Student: The target is tubulin-specific chaperone A: MAPSQLSIATGSVSRLVKEESYYRKELSQQKEKLAKEKQSLGPDADYNDNFMIKQMETAIHETERVFAPLRVKIDEAVRKLEEQLALSESNEHTSEEELKKANDALESAKKLQGDAEAAE

The starting minibinder is: SNVSPEEKLAELDKLDAEFNAWIDAVNEGTDAEIDALDEAVEKLAPGNSKAKALAQVLQRLVKRGVREFKDTAMDVFDALMEVLAQ

Co-folded model of the target and the binder:
Amino acid sequence: MAPSQLSIATGSVSRLVKEESYYRKELSQQKEKLAKEKQSLGPDADYNDNFMIKQMETAIHETERVFAPLRVKIDEAVRKLEEQLALSESNEHTSEEELKKANDALESAKKLQGDAEAAE
Amino acid sequence: SNVSPEEKLAELDKLDAEFNAWIDAVNEGTDAEIDALDEAVEKLAPGNSKAKALAQVLQRLVKRGVREFKDTAMDVFDALMEVLAQ
């Protein structure tokens, strides 16, 4: 019972951390594309050029809106994993492999949160 | 249920791996399926109507395979896994 719950909580954290990394990469690519597009426009940019820039800015804002609710989900998943990990450490039947996977998932979640704050 | 703890963990790991592959496929714009789902429900929660309903919802979300439903699919998958692990 407890080993299954630990593995599920581990998987949930790992999955959410991977999703945040995916959206961070997408956001970085969107910002790079916008910067290159703005650099290619001169003072003669027309209405269509400016409309395209506005659409790119809108897409960036939409991607940025993903992170707040995703952080809430990651925090919740981390709390559940920490609870299951504490229960599993008092249960001598938990495998070393499951403990390692759980601790690796926690480390990646904390590293990702630290990296996100540094990038602000 | 006559499923050993080791067999139960193996089934849950298989589902988890297939769902992660589906997430990757959605992010890459490719197709994927979760073939292990029906078997896992029958093995781990035979006759459990909640598990069956969650699995049916998940199958429909997986078949659509679009980014907009990823968050919903994750919520449904987590709920299903909790039921199967009981």

All structures and binding effects here are computed, not measured.

Is the interaction likely to be reinforced by A to S at binder position 85?

Tutor: No, likely undermined. A85, on helix 2, only grazes the target's S4, Q5 and I8. Serine still brushes Q5 and I8, so the contacts hardly explain the drop.

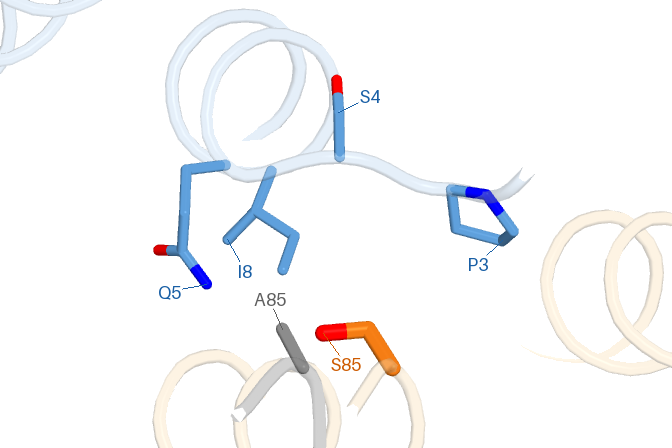
A to S at position 85, with the old side chain gray, the new one orange, and target P3, S4, Q5 and I8 blue. Dashes in these pictures mark polar contacts in a single prediction; the discussion ignores those that don't recur across predictions.

Student: Does N to F at position 27 bring stronger binding than the baseline's?

Tutor: No, predicted binding weakens sharply. N27, on helix 1, hydrogen-bonds to target E19 and rests against target Y22, with a backbone hydrogen bond there too. The mutant has no reliable pose, perhaps because a bulky nonpolar ring cannot replace the bond to E19.

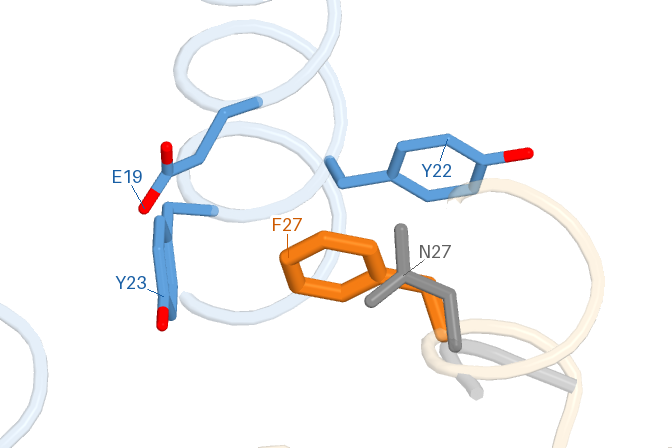
N to F at position 27, with target E19, Y22 and Y23.

Student: How does predicted affinity change with K to G at position 70?

Tutor: It falls. K70 lies against target E19, forms a salt bridge with it and hydrogen-bonds to target Y23. Glycine gives all that up, and new contacts from binder I23 and D24 apparently cannot compensate.

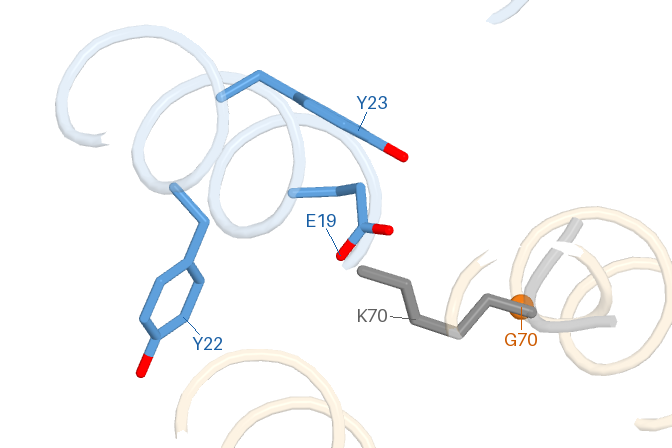
K to G at position 70, with target E19, Y22 and Y23.

Student: Is N to L at position 27 likely to reinforce the interaction?

Tutor: No, it likely undermines it severely, leaving the binder's placement uncertain. Leucine is close to asparagine in size but lacks its amide, which suggests that polarity matters beside target E19.

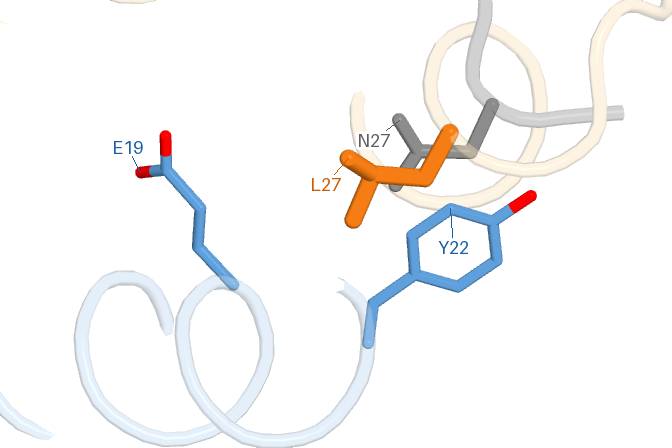
N to L at position 27, with target E19 and Y22.

Student: Do D to N at position 13 and A to G at position 85 strengthen binding?

Tutor: Yes, stronger binding is predicted, and this mutant becomes the baseline. Where D13 only skims target S7, N13 hydrogen-bonds to it. G85 makes a backbone hydrogen bond to target Q5, possibly because glycine allows a closer approach. Binder P5 also meets target M1, while binder D78 loses its hydrogen bond to target S12. Neither swap can be credited alone.

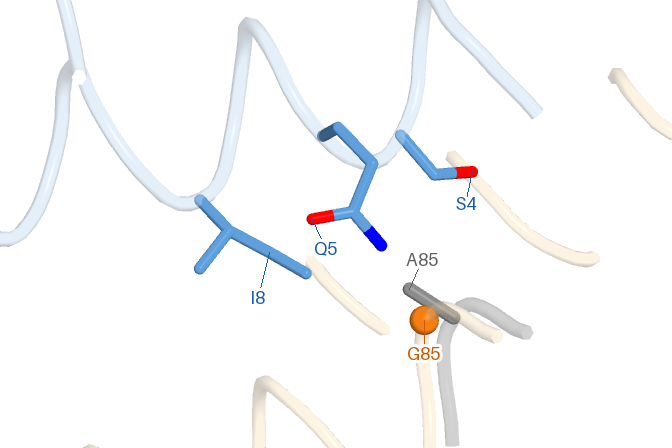
A to G at position 85, with target S4, Q5 and I8.

Student: Describe the change in predicted affinity from K to R at position 8 with N to R at position 20.

Tutor: It falls steeply, and no dependable pose emerges. K8 hardly reaches target S4, whereas N20 hydrogen-bonds to target R15. An arginine at 20 may repel R15, though the swaps aren't separated.

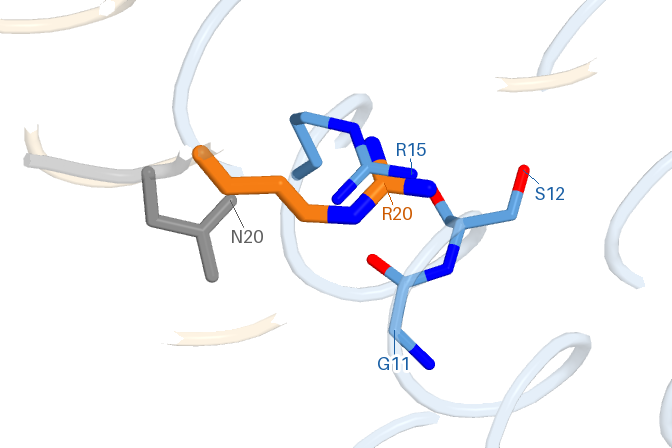
N to R at position 20, overlaid on the baseline's pose, with target G11, S12 and R15.

Student: Are I to E at position 23 and D to L at position 75 likely to reinforce the interaction?

Tutor: No, it is likely much weaker, with no trustworthy pose. Leucine cannot keep D75's salt bridge to target K73. I23 sits loosely by target R15 and E19, and the latter could repel a glutamate. Either swap may be responsible.

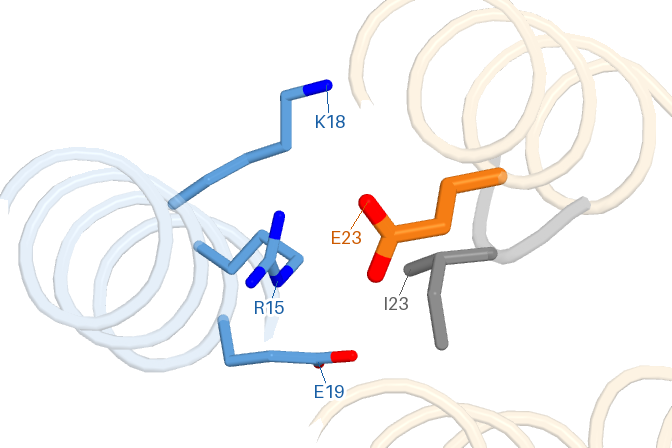
I to E at position 23, with target R15, K18 and E19.

Student: Does N to A at position 27 with K to Y at position 70 give stronger binding?

Tutor: No, modelled binding weakens. A27 still leans on target Y22 and Y70 on target E19, but the polar links from these positions to target E19 and Y23 vanish. Binder I23 gains packing, while binder L12, N20 and E82 lose contacts. Packing seems a poor substitute for polar pairing here.

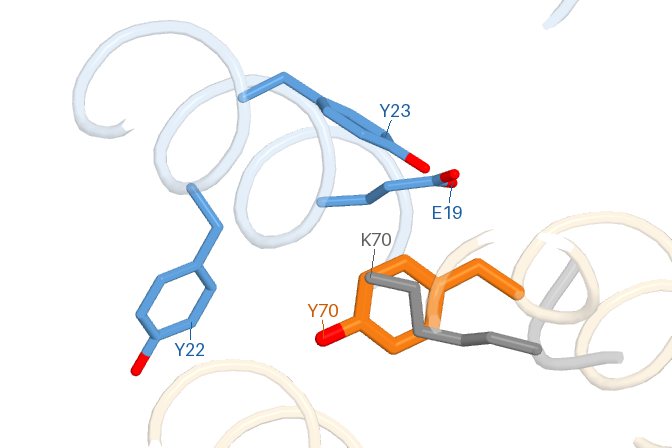
K to Y at position 70, with target E19, Y22 and Y23.

Student: What happens to predicted affinity with D to Y at position 16 and R to I at position 67?

Tutor: It plunges, and the complex cannot be modelled with confidence. D16 forms a salt bridge with target R15, while R67 forms one with target E26 and hydrogen-bonds to target Y22. Both replacements are uncharged, so either lost pairing could matter.

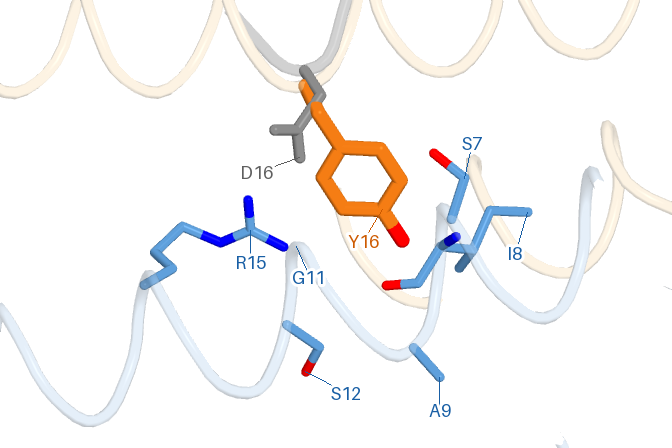
D to Y at position 16, overlaid on the baseline's pose, with target residues including I8, S12 and R15.

Student: Is the interaction likely to be reinforced by I to V at position 23 and E to G at position 82?

Tutor: No, likely left about as is, so the baseline stays. Valine, like isoleucine, only grazes the target. Glycine drops E82's salt bridge to target K80, and binder D71 ends up near the like-charged target E19. That bridge may be dispensable, unless the valine offsets its loss.

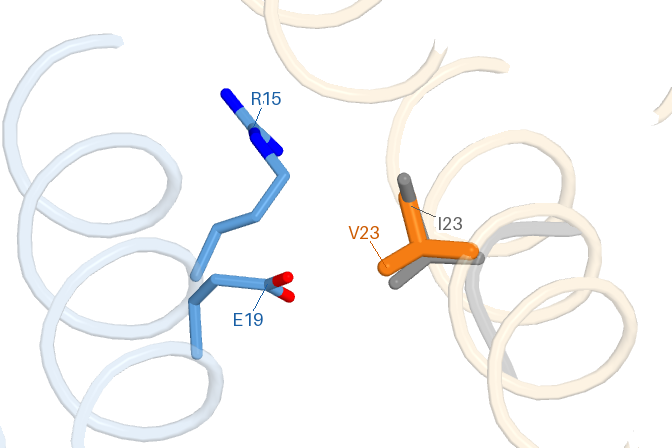
I to V at position 23, with target R15 and E19.

Student: Does E to K at position 68 bring stronger binding?

Tutor: No, predicted binding roughly matches the baseline, and the swap isn't kept. Neither residue steadily touches the target, which probably explains why charge reversal is tolerated. Binder P5 leaves target M1 at little apparent cost.

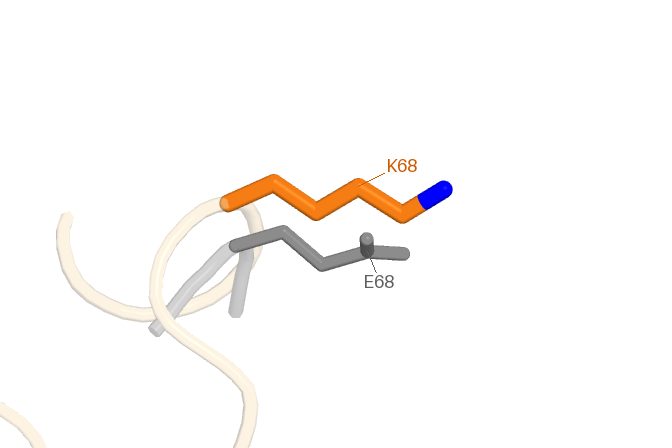
E to K at position 68, with no target residue close enough to draw.

Student: How does predicted affinity respond to F to D at position 19 with K to I at position 70?

Tutor: It falls a long way, with no settled pose. F19's ring lies against target R15, and K70 holds target E19 and Y23. Losing the lysine is costly in earlier mutants, but losing the ring may contribute too.

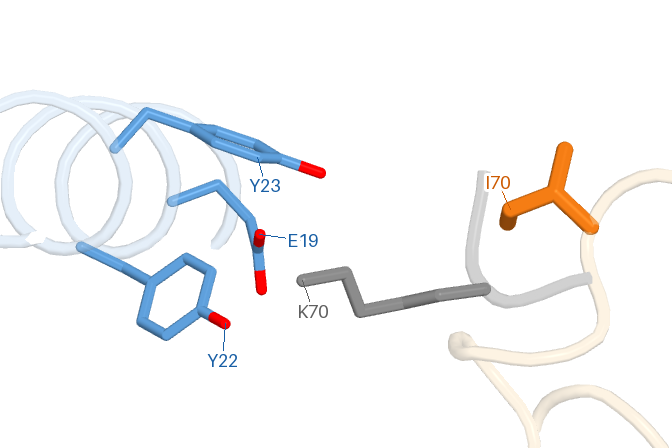
K to I at position 70, overlaid on the baseline's pose, with target E19, Y22 and Y23.

Student: Are L to N at position 9 and D to T at position 78 likely to reinforce the interaction?

Tutor: No, they likely undermine it badly, and the binding mode is unclear. L9 nestles against target E98, and D78 forms a salt bridge with target R15. Asparagine offers less nonpolar surface and threonine no charge, so either could be the cause.

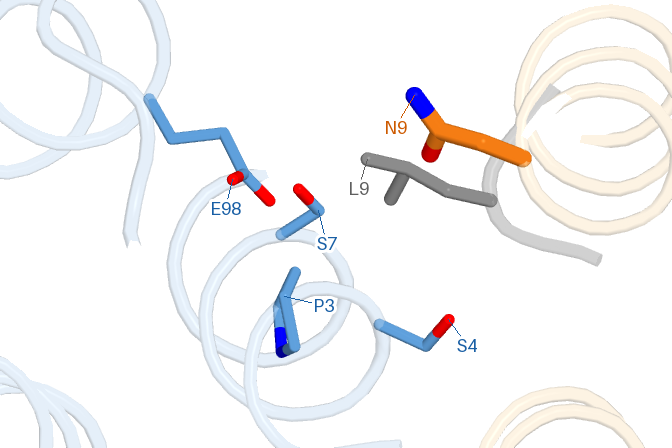
L to N at position 9, with target P3, S4, S7 and E98.

Student: Does M to D at position 74 bring stronger binding than the baseline's?

Tutor: Yes, much stronger binding is predicted, and this becomes the baseline. M74 merely rests against target R15 and E19. Aspartate forms a salt bridge with R15, joining binder D16 and D78, and that charge pairing plausibly drives the gain. Elsewhere, binder N13 hydrogen-bonds to target E98, and binder D31 hydrogen-bonds to and lies against target Y22. Binder N20 loses its bond to R15, and binder K70 its packing against E19.

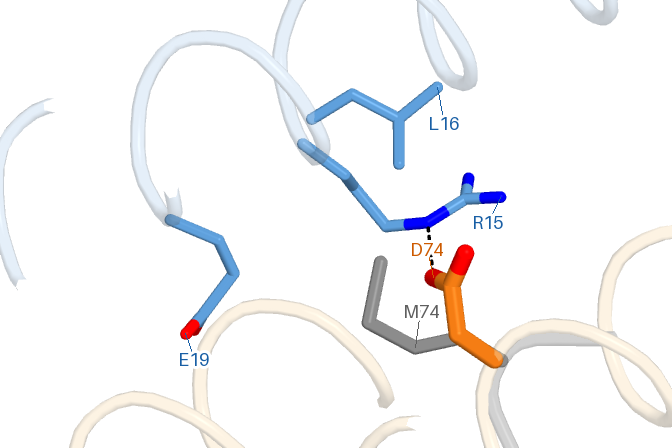
M to D at position 74, with target R15, L16 and E19.

Student: Describe the change in predicted affinity from K to R at position 70.

Tutor: It falls. Arginine keeps the hydrogen bond to target Y23 and settles against it and Y22, but loses the salt bridge to target E19. Binder D71 and D74 now sit near that acid, binder N27 loses its bond to it, and binder D31 stops packing against Y22. Lysine's geometry may be better at placing positive charge among these acids.

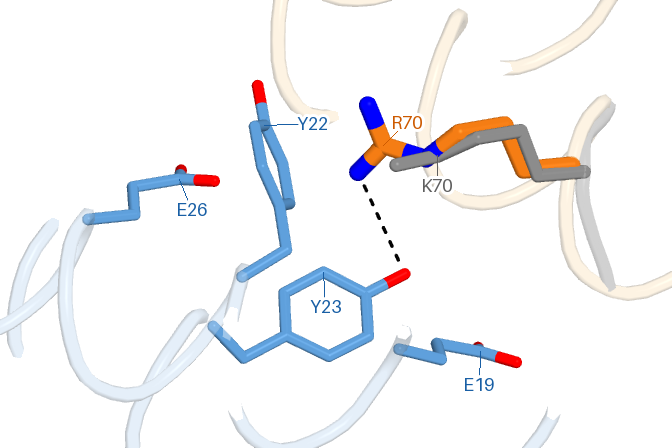
K to R at position 70, with target E19, Y22, Y23 and E26.

Student: Is N to R at position 27 likely to reinforce the interaction?

Tutor: No, it is likely undermined. Arginine still touches target Y22 and turns the hydrogen bond to target E19 into a salt bridge. However, binder D31 loses Y22, binder K70 loses its bond to target Y23, and binder D74 comes near E19. The longer side chain seems to disturb its neighbours.

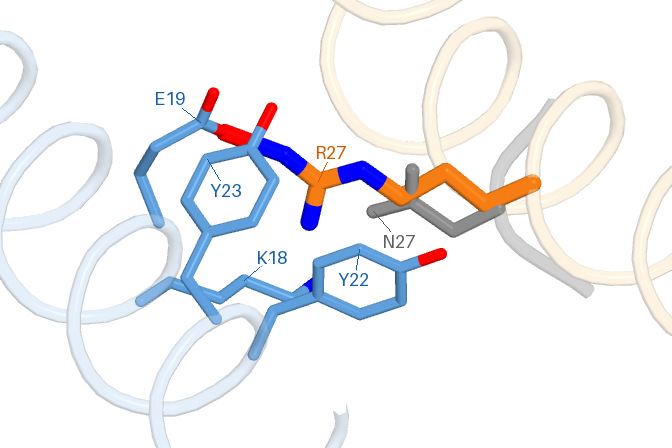
N to R at position 27, with target K18, E19, Y22 and Y23.

Student: Which design is best overall?

Tutor: The one carrying D to N at position 13, M to D at position 74 and A to G at position 85. Its interface is confidently modelled, and it is predicted to bind far better than the start: SNVSPEEKLAELNKLDAEFNAWIDAVNEGTDAEIDALDEAVEKLAPGNSKAKALAQVLQRLVKRGVREFKDTADDVFDALMEVLGQ

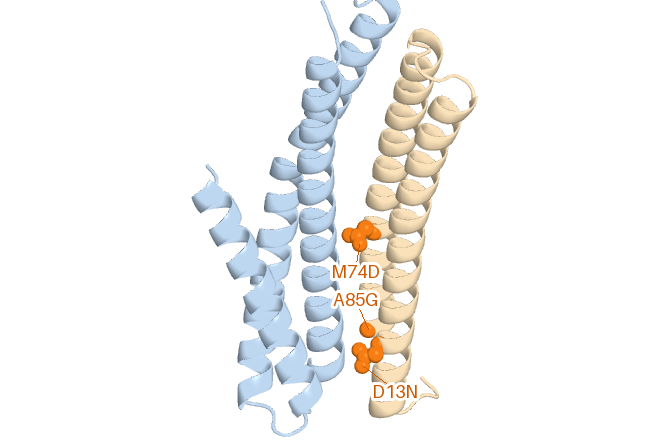
The final complex, with the target pale blue, the binder pale orange and side chains that differ from the start as orange spheres.

Student: What does this target want from a binder?

Tutor: The predictions favor acids around target R15, at binder positions 16, 74 and 78, with F19 alongside, though only 74 is tested alone. Facing target E19, Y22 and Y23, they favor a compact amide at 27 and lysine at 70. N13 and G85 help as a pair near the target's N-terminus.

In the final model, binder D24, R67 and D75 also pair with target K18, E26 and K73, respectively. Binder residues 49 to 64 add untested contacts, including nonpolar ones with target F51 and M52 and salt bridges to target E62.

The predictions argue against large nonpolar residues at 27, arginine at 27 or 70, and, less certainly, positive charge at 20 or removing the charges at 16, 67, 75 and 78.